# Designing a minibinder for the eIF-4F 25 kDa subunit

The target is the eIF-4F 25 kDa subunit from an arthropod.

Target sequence: MSRQENRLQHAYSFWHSSRASGKPTPAQPYDQQLQQITSFETVEGFWRAYSHMIRPSDLQGHYDIHLFKSGIKPMWEDEANSSGGKWIVRLRKGLASRCWENLILAILGEQFMVNDEICGAVVSVRYQEDIISVWNRTASDSTATTRIRDTLKRVLNLPPNTIIEYKVHADSLRYSGANSFQTYKSNDVFVR

Starting binder: MKFDEDELIDYYEDPEPARMVLQQRLGLTYAEAMNVVAELEAEYDRTGKLLTVKEIIERVRAA

Computed backbone of the complex, before any changes:
């Protein structure tokens, strides 16, 4: 068997989850709501996986797609995520498929230039909006989080007034306090 | 993870904190917790209001 495929810098895995309204079905039992879809470590492997995935704009309900470095679960409990945080971009309907694709290609192509700080990314389909987030390992690393923000703005080609917000995972539940805002003295964080 | 009961959980943005609270405080399985999160998300779609940790716990205990 020949392995002449173009290797990525890291191996990655796609995951998905959904919370369809209502009750479990034989096709969607409760204990299978978060599922790893596949893993890949080559450009060709990525396209084989991605070409079979439903685009965010074609999903309904509360649906999340995750792309994380292999070995990192897309959950706060994972050691890689426990001291981390995420940049969050809220998008009007119609933008998520393009933005998601641009984001994941930038991650796979190592365009963020933050060493090992990228853990993964999530696109979240919701009722009135879609949400894209990028998770990084060290929320307190302002150099890394600033560089991620700046790269994200460039890569997503967002409308000029798009709000981009950083949340420390541990502080998201206590945002009504001051901690998330104080963790980020970024000029780009506007919480309305 | 420890949660102050008066804190809001933004389960609309990220279901994980609410799932963790439900499993840690109420002993729910992963699937049971995610079903509750689905109900919270559906209610948020109608009301635009997030619940506190205390309200989530009380809601589940009352059901």
């Amino acid at each position: 068997m020949s392995r002449q495929e173009n290797r990525l810098q890291h191996a990655y895995s796609f995951w998905h989850s959904s919370r369809a309204s209502g009750k479990p079905t034989p096709a969607q039992p409760y204990d299978q709501q978060l599922q790893q879809i596949t893993s890949f470590e080559t450009v060709e492997g990525f396209w084989r996986a991605y070409s079979h995935m439903i685009r965010p704009s074609d999903l309904q309900g509360h649906y999340d797609i995750h792309l994380f470095k292999s070995g990192i679960k897309p959950m706060w409990e994972d050691e890689a995520n426990s001291s981390g945080g995420k940049w969050i971009v809220r998008l009007r309907k119609g933008l998520a498929s393009r933005c998601w694709e641009n984001l994941i290609l930038a991650i796979l192509g190592e365009q963020f230039m933050v060493n090992d700080e990228i853990c993964g990314a999530v696109v979240s389909v919701r009722y009135q909006e879609d949400i894209i987030s990028v998770w990084n390992r060290t929320a307190s690393d302002s150099t890394a989080t600033t560089r991620i923000r700046d790269t994200l703005k460039r890569v997503l080609n967002l409308p000029p007034n798009t709000i981009i917000e950083y949340k420390v995972h541990a502080d998201s539940l206590r945002y009504s306090g001051a901690n998330s805002f104080q963790t980020y003295k970024s000029n780009d964080v506007f919480v309305r | 993870m420890k949660f102050d009961e008066d804190e809001l959980i933004d389960y609309y943005e990220d279901p994980e904190p609410a799932r963790m609270v439900l499993q840690q405080r109420l002993g729910l399985t992963y699937a049971e917790a995610m079903n509750v999160v689905a109900e919270l998300e559906a209610e948020y779609d109608r009301t635009g209001k997030l619940l506190t940790v205390k309200e989530i716990i009380e809601r589940v205990r009352a059901a």

All structures and binding effects here are computed predictions, not experimental measurements.

## 1. What do Y12D, M20R and N35I do?

Prediction: Computed binding is about the same, so the starting design remains the baseline. In the binder's loop, Asp12 keeps the backbone hydrogen bond to target Arg126, but loses tyrosine's packing on His62 and Glu129 and puts a negative charge beside that glutamate. In the first helix, binder Arg20 adds a salt bridge to target Glu77, while binder Ile35 makes no lasting contact. The pose shifts, and the new bridge may offset a cost at position 12.

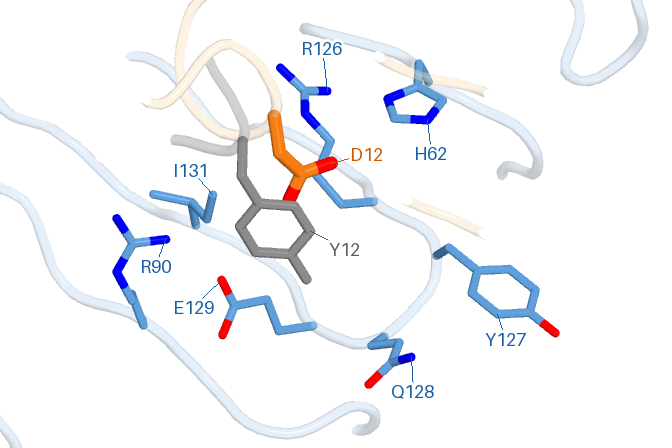
Y12D, with the old side chain in gray, the new one in orange and target residues, including His62, Arg126 and Glu129, in blue. Dashes in these pictures mark polar contacts in a single prediction; the text goes by what most predictions agree on, which may be fewer bonds.

## 2. How does the binder respond to D6N and E16N?

Prediction: This mutant is expected to be a stronger binder and becomes the baseline. Binder Glu16, in the first helix, lies against target Trp76 with its charge close to Glu77. Neutral Asn16 only grazes target Pro74. Since binder position 6 has no steady contact before or after, relief of charge repulsion at position 16 is the likelier explanation.

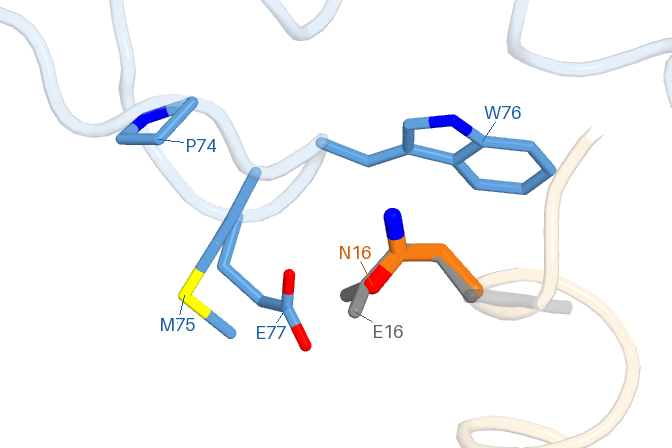
E16N beside target Pro74, Met75, Trp76 and Glu77.

## 3. What happens with F3I, Y12F and Y30K?

Prediction: The combination is predicted to be severely damaging and is dropped. In the baseline, binder Phe3 rests on target Leu173, binder Tyr12 hydrogen bonds to the target backbone at Tyr127 and Gln128, and binder Tyr30 meets target Gln33 and Met75. Removing aromatic rings at 3 and 30 and the hydroxyl at 12 could disturb each patch, but the mutant cannot be placed reliably enough to tell.

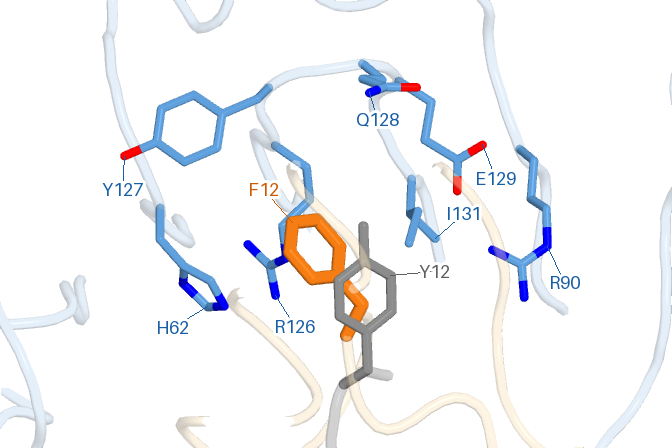
Y12F near target Arg126, Tyr127, Gln128 and Glu129.

## 4. What is the effect of A38I, E39Q and A42L?

Prediction: Computed binding goes down, and the baseline stays. These substitutions lie in the binder's second helix, where Ile38 touches target Arg19 as alanine does, while binder Gln39 and Leu42 find no steady partner. The pose moves, adding hydrogen bonds elsewhere but breaking the salt bridge from binder Glu13 to target Lys167. The extra bulk may nudge the helix out of place.

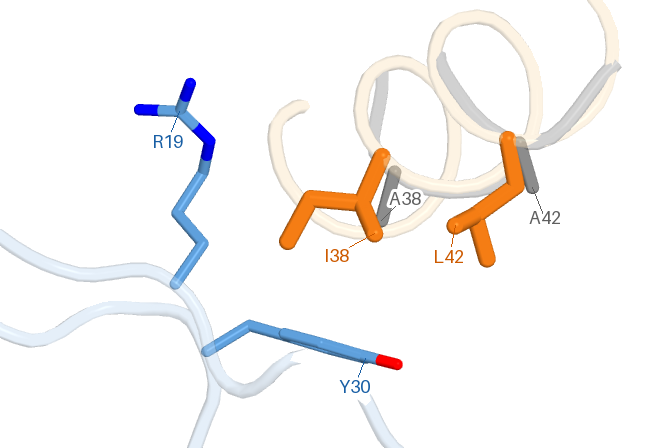
A38I and A42L near target Arg19 and Tyr30, with the old binder overlaid on the new pose.

## 5. How do L8I, E13R and M34Q fare?

Prediction: A far weaker binder is expected, so none is kept. No dependable bound structure emerges. In the baseline, binder Glu13 reaches from the loop to form salt bridges with target Lys86 and Lys167, which would probably repel an arginine. Changes to the packing of binder Leu8 on target Tyr175, and binder Met34 on target Arg19 and Gln32, may also contribute.

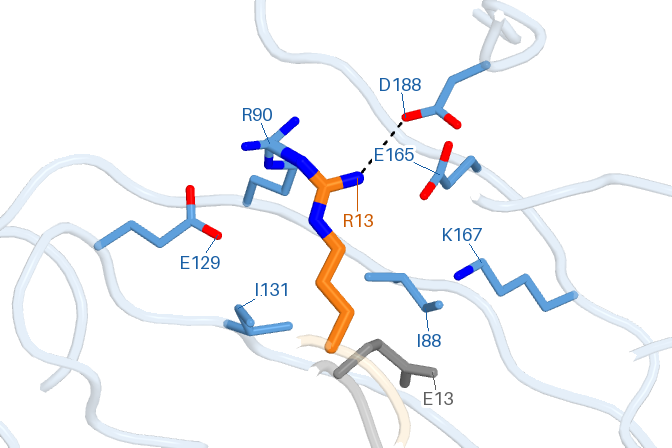
E13R among target Ile88, Arg90, Ile131 and Lys167.

## 6. What follows from M34A and N35T?

Prediction: The modelled interaction gets weaker, and the pair is set aside. In the binder's second helix, Ala34 touches target Pro24 in place of Arg19 and Gln32, and binder Thr35 loses asparagine's hydrogen bond to target Gln32. As the pose shifts, binder Phe3 and Ile9 leave target Leu173, suggesting that trimming this helix can unsettle distant contacts.

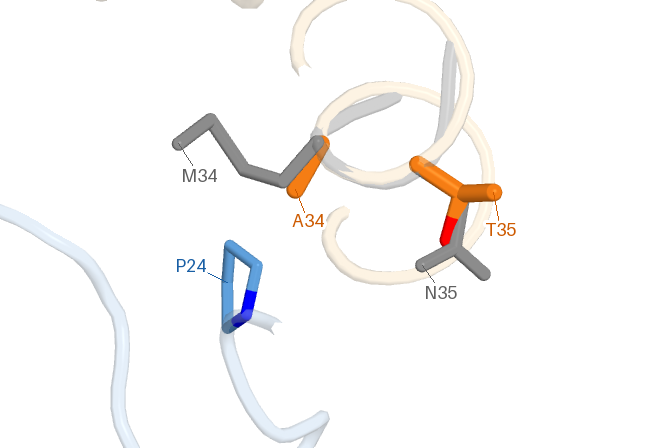
M34A and N35T near target Pro24, with the old binder overlaid on the new pose.

## 7. What do Y12F and Y30W change?

Prediction: Computed binding goes down sharply, and the baseline stands. Binder Phe12 keeps the backbone hydrogen bond to target Arg126 and most of its packing, but loses contact with target His62. Without a hydroxyl, it cannot bond to the target backbone at Tyr127 and Gln128. That is a plausible cause, although binder Trp30 also gives up contact with target Gln33.

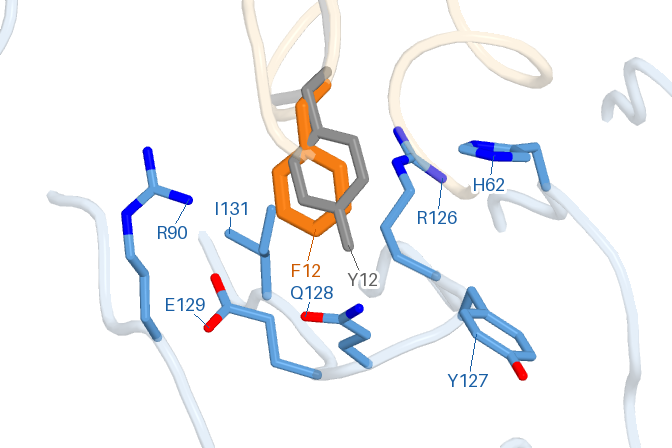
Y12F beside target His62, Arg126, Tyr127 and Gln128.

## 8. How do L8V, R19N and V21I affect binding?

Prediction: This set is predicted to be damaging and is not kept. Short, neutral Asn19 in the binder's first helix loses arginine's salt bridge to target Glu77. Binder Val8 only skims target Tyr175, while binder position 21 switches from target Leu173 to Tyr175 in a shifted pose. Both the missing bridge and the reduced packing around target Leu173 could matter.

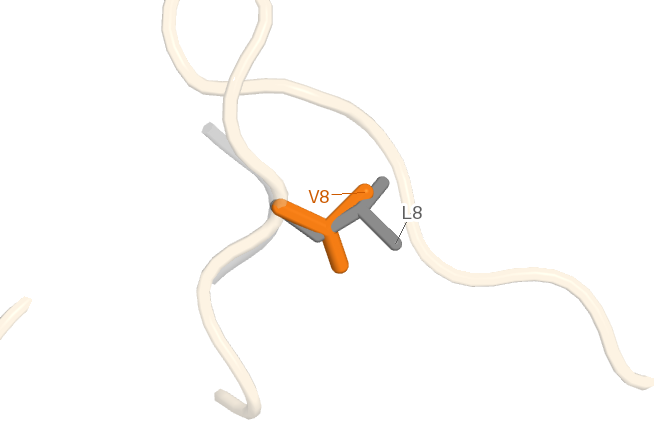
L8V with the old binder overlaid on the new pose and no target residue near enough to draw.

## 9. What comes of E7D and L8A?

Prediction: The pair is predicted to be tolerated, with no real gain, so the baseline is unchanged. Shortening these binder loop residues removes position 7's packing on target Arg174 and most of position 8's on target Tyr175. Neither contact appears essential.

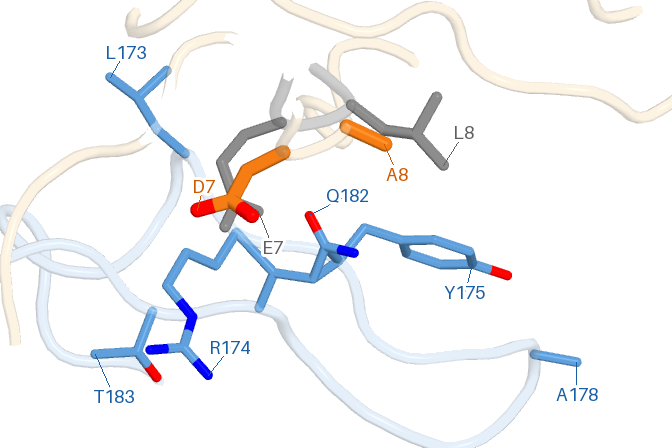
E7D and L8A near target Leu173, Arg174 and Tyr175.

## 10. What happens with F3Y, P17K and D45N?

Prediction: The mutant is expected to be a weaker binder and is dropped. Binder Lys17, in the first helix, gains hydrogen bonds to the target backbone at Val168, His169 and Asp171, but lacks proline's packing on target Trp76 and Ser172. Binder Tyr3 leaves target Leu173, and binder Asn45 no longer bonds to target His62. The new polar contacts apparently fail to repay these losses in the altered pose.

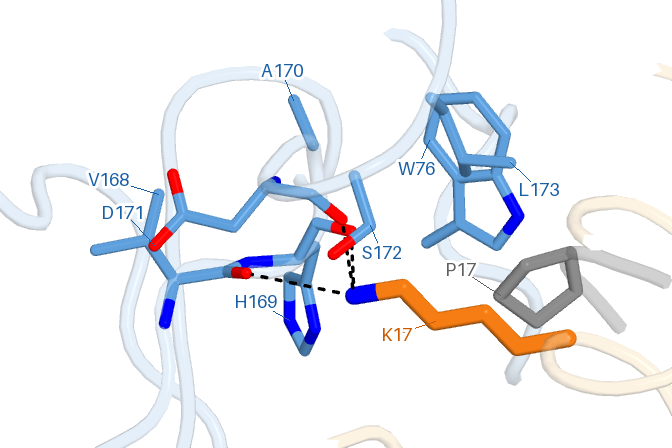
P17K beside target Trp76 and the stretch from Val168 to Leu173.

## 11. What is the effect of E13A and N35S?

Prediction: The modelled interaction weakens, leaving the baseline in place. Binder Ala13 has neither the charge to pair with target Lys86 and Lys167 nor the reach to pack well on Ile88 and Ile131, and the backbone hydrogen bond to target Arg126 disappears. These losses probably dominate, though binder Ser35 also trades a hydrogen bond to target Gln32 for contact with target Tyr30.

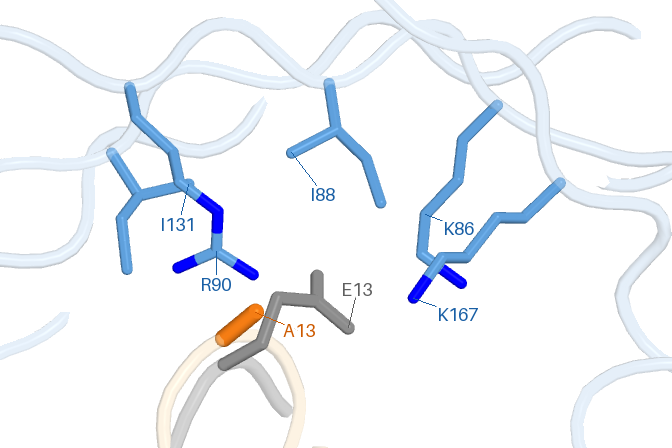
E13A among target Lys86, Ile88, Ile131 and Lys167.

## 12. How do L8E and D10Y fare?

Prediction: Computed binding falls steeply, so neither is kept. In the binder's loop, Asp10 forms salt bridges with target Arg90 and Lys167. Tyrosine instead leans on target Arg90 and hydrogen bonds to Glu129, which is probably a poor exchange in such a positive patch. Binder Glu8 also loses leucine's contact with target Tyr175, and the pose changes.

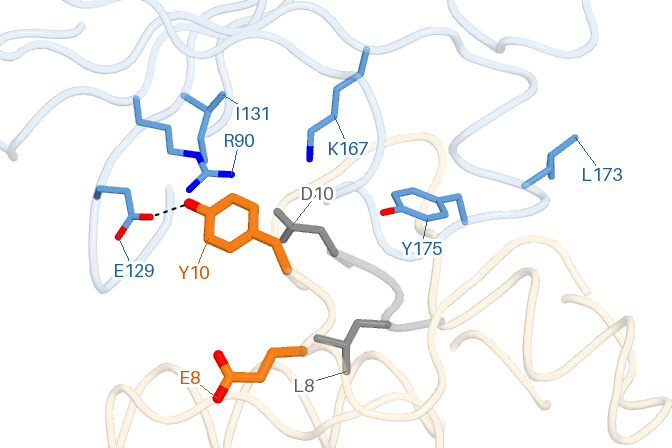
D10Y and L8E near target Arg90, Glu129, Lys167 and Tyr175.

## 13. What do F3Y and E13M do?

Prediction: This pair is predicted to be highly damaging and is discarded. Binder Tyr3 still rests on target Leu173. Binder Met13 preserves packing on target Ile88 and Ile131, but loses the salt bridges to Lys86 and Lys167 and the backbone bond to Arg126. Hydrophobic contact alone seems insufficient at position 13.

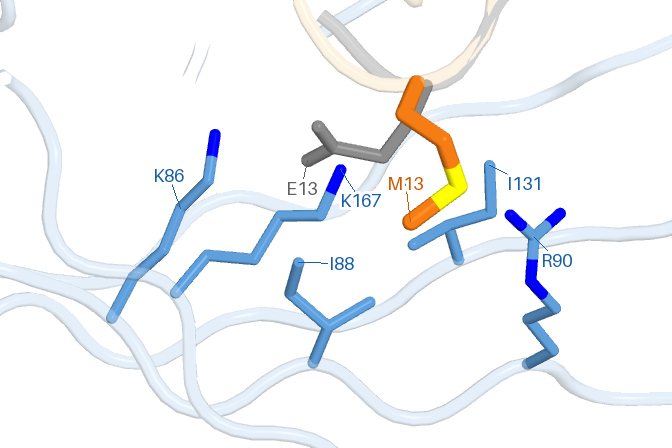
E13M among target Lys86, Ile88, Arg90, Ile131 and Lys167.

## 14. What follows from R19H and D45M?

Prediction: A much weaker binder is expected, and the baseline stays. The mutant's placement is too uncertain to assign contacts. In the baseline, binder Arg19 pairs with target Glu77, while binder Asp45, in the second helix, hydrogen bonds to target His62. Mostly neutral histidine and nonpolar methionine are unlikely to preserve those interactions.

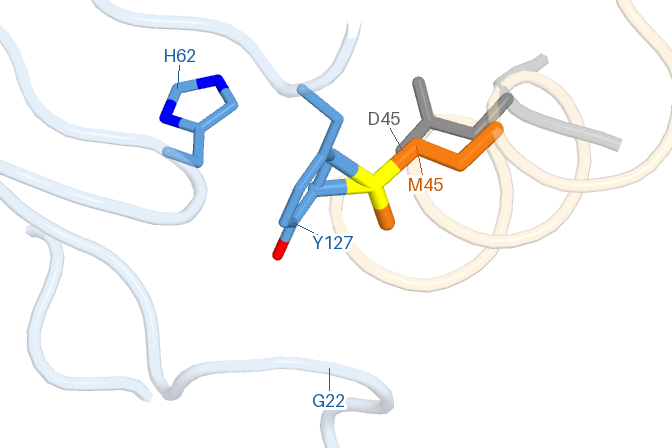
D45M near target Gly22, His62 and Tyr127.

## 15. How do E7A, L8I and K49R affect binding?

Prediction: Computed binding goes up, making this mutant the baseline. Binder Ala7 and Ile8 only brush the target, giving up packing on its Arg174 and Tyr175, and binder Arg49 has no steady contact. However, binder Asp4 now forms a backbone-to-backbone hydrogen bond with target Leu173 and lies against Arg174. The substitutions may let the loop settle more favorably, though none can be credited alone.

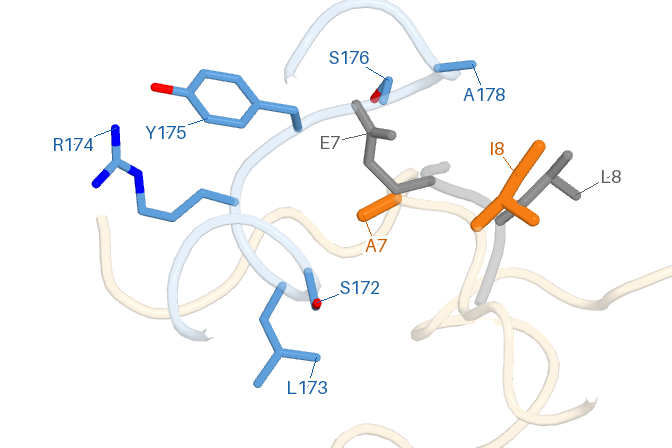
E7A and L8I beside target Ser172 through Ser176.

## 16. What comes of I9V and P17L?

Prediction: The pair is predicted to be advantageous and joins the baseline. Binder Val9 keeps the loop's contact with target Leu173, while binder Leu17 stays on target Ser172 and Leu173 but leaves Trp76. Elsewhere, binder Asp10 gains a salt bridge to target Lys167 and binder Tyr12 a hydrogen bond to target Glu129, although some packing is lost. Refitting the nonpolar contacts may improve the alignment of these polar groups.

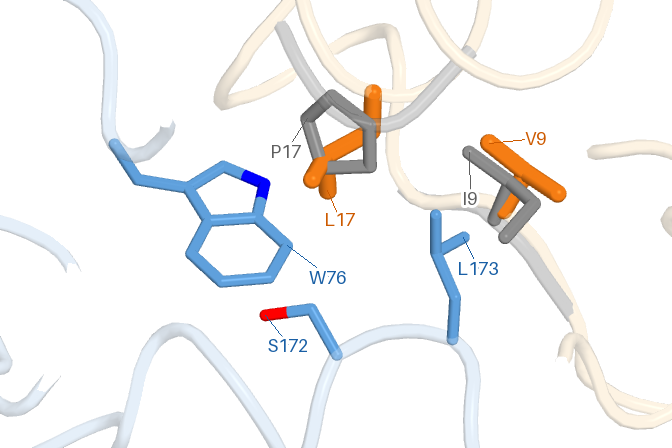
P17L and I9V near target Trp76, Ser172 and Leu173.

## 17. What do N6E and E13D change?

Prediction: The modelled interaction gets far weaker, and neither substitution is kept. Binder Asp13 still pairs with target Lys86 and Lys167, but loses packing on Ile88 and Ile131 and the backbone bond to Arg126. Binder Glu6 has no steady contact. Length therefore seems to matter alongside charge at position 13, although the contacts do not explain why this mutant suffers more than the one carrying alanine.

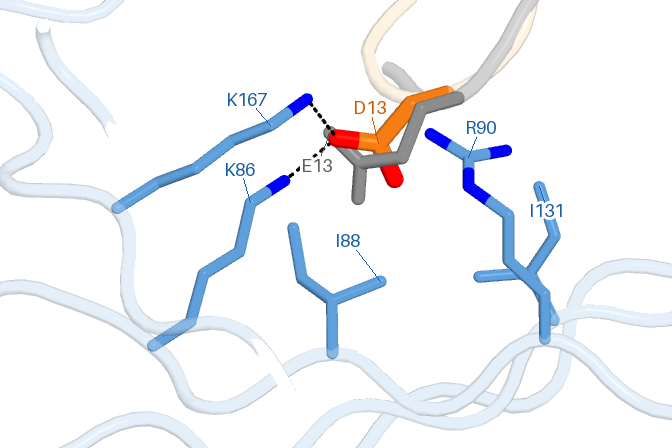
E13D among target Lys86, Ile88, Ile131 and Lys167.

## The best design

The best design is mutant 16, which carries D6N, E7A, L8I, I9V, E16N, P17L and K49R. It is expected to be a far stronger binder than the starting design, and its interface is predicted with confidence.

Final binder: MKFDENAIVDYYEDPNLARMVLQQRLGLTYAEAMNVVAELEAEYDRTGRLLTVKEIIERVRAA

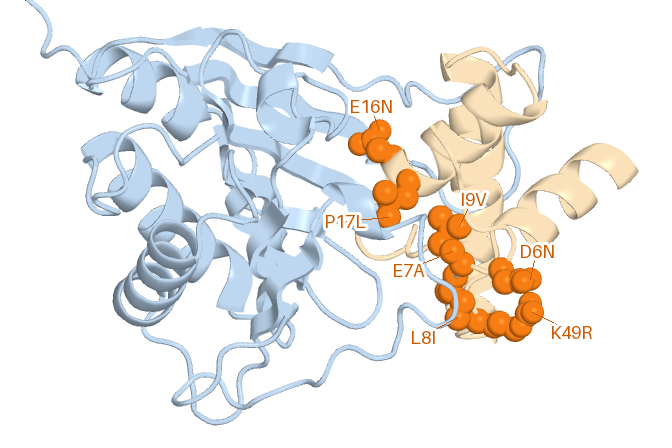
The final complex, with the target in pale blue, the binder in pale orange and side chains that differ from the start as orange spheres.

## What this target wants from a binder

Every mutant combines substitutions, so preferences at single positions are inferences. The predictions favor an acidic binder loop against the target's Lys86, Arg90 and Lys167, with aspartate at 10 and especially glutamate at 13, which supplies both charge and the reach to pack on target Ile88 and Ile131. They also favor tyrosine at 12, beside target Arg126 and Glu129, although aspartate is tolerated there alongside M20R and N35I.

Around target Leu173, the favored design places nonpolar binder residues (Phe3, Val9, Leu17 and Val21) and a backbone hydrogen bond from Asp4. Near target Trp76 and Glu77, it uses a neutral residue at 16, arginine at 19 and a long side chain at 20. In the second helix, binder Glu41 and Asp45 engage target Arg19 and His62, while binder Ala38 stays small.

The predictions argue against replacing binder Glu13, even with aspartate, removing the charges at 10, 19 or 45, putting phenylalanine at 12, adding bulk at 38 and 42, or placing an acid beside target Glu77.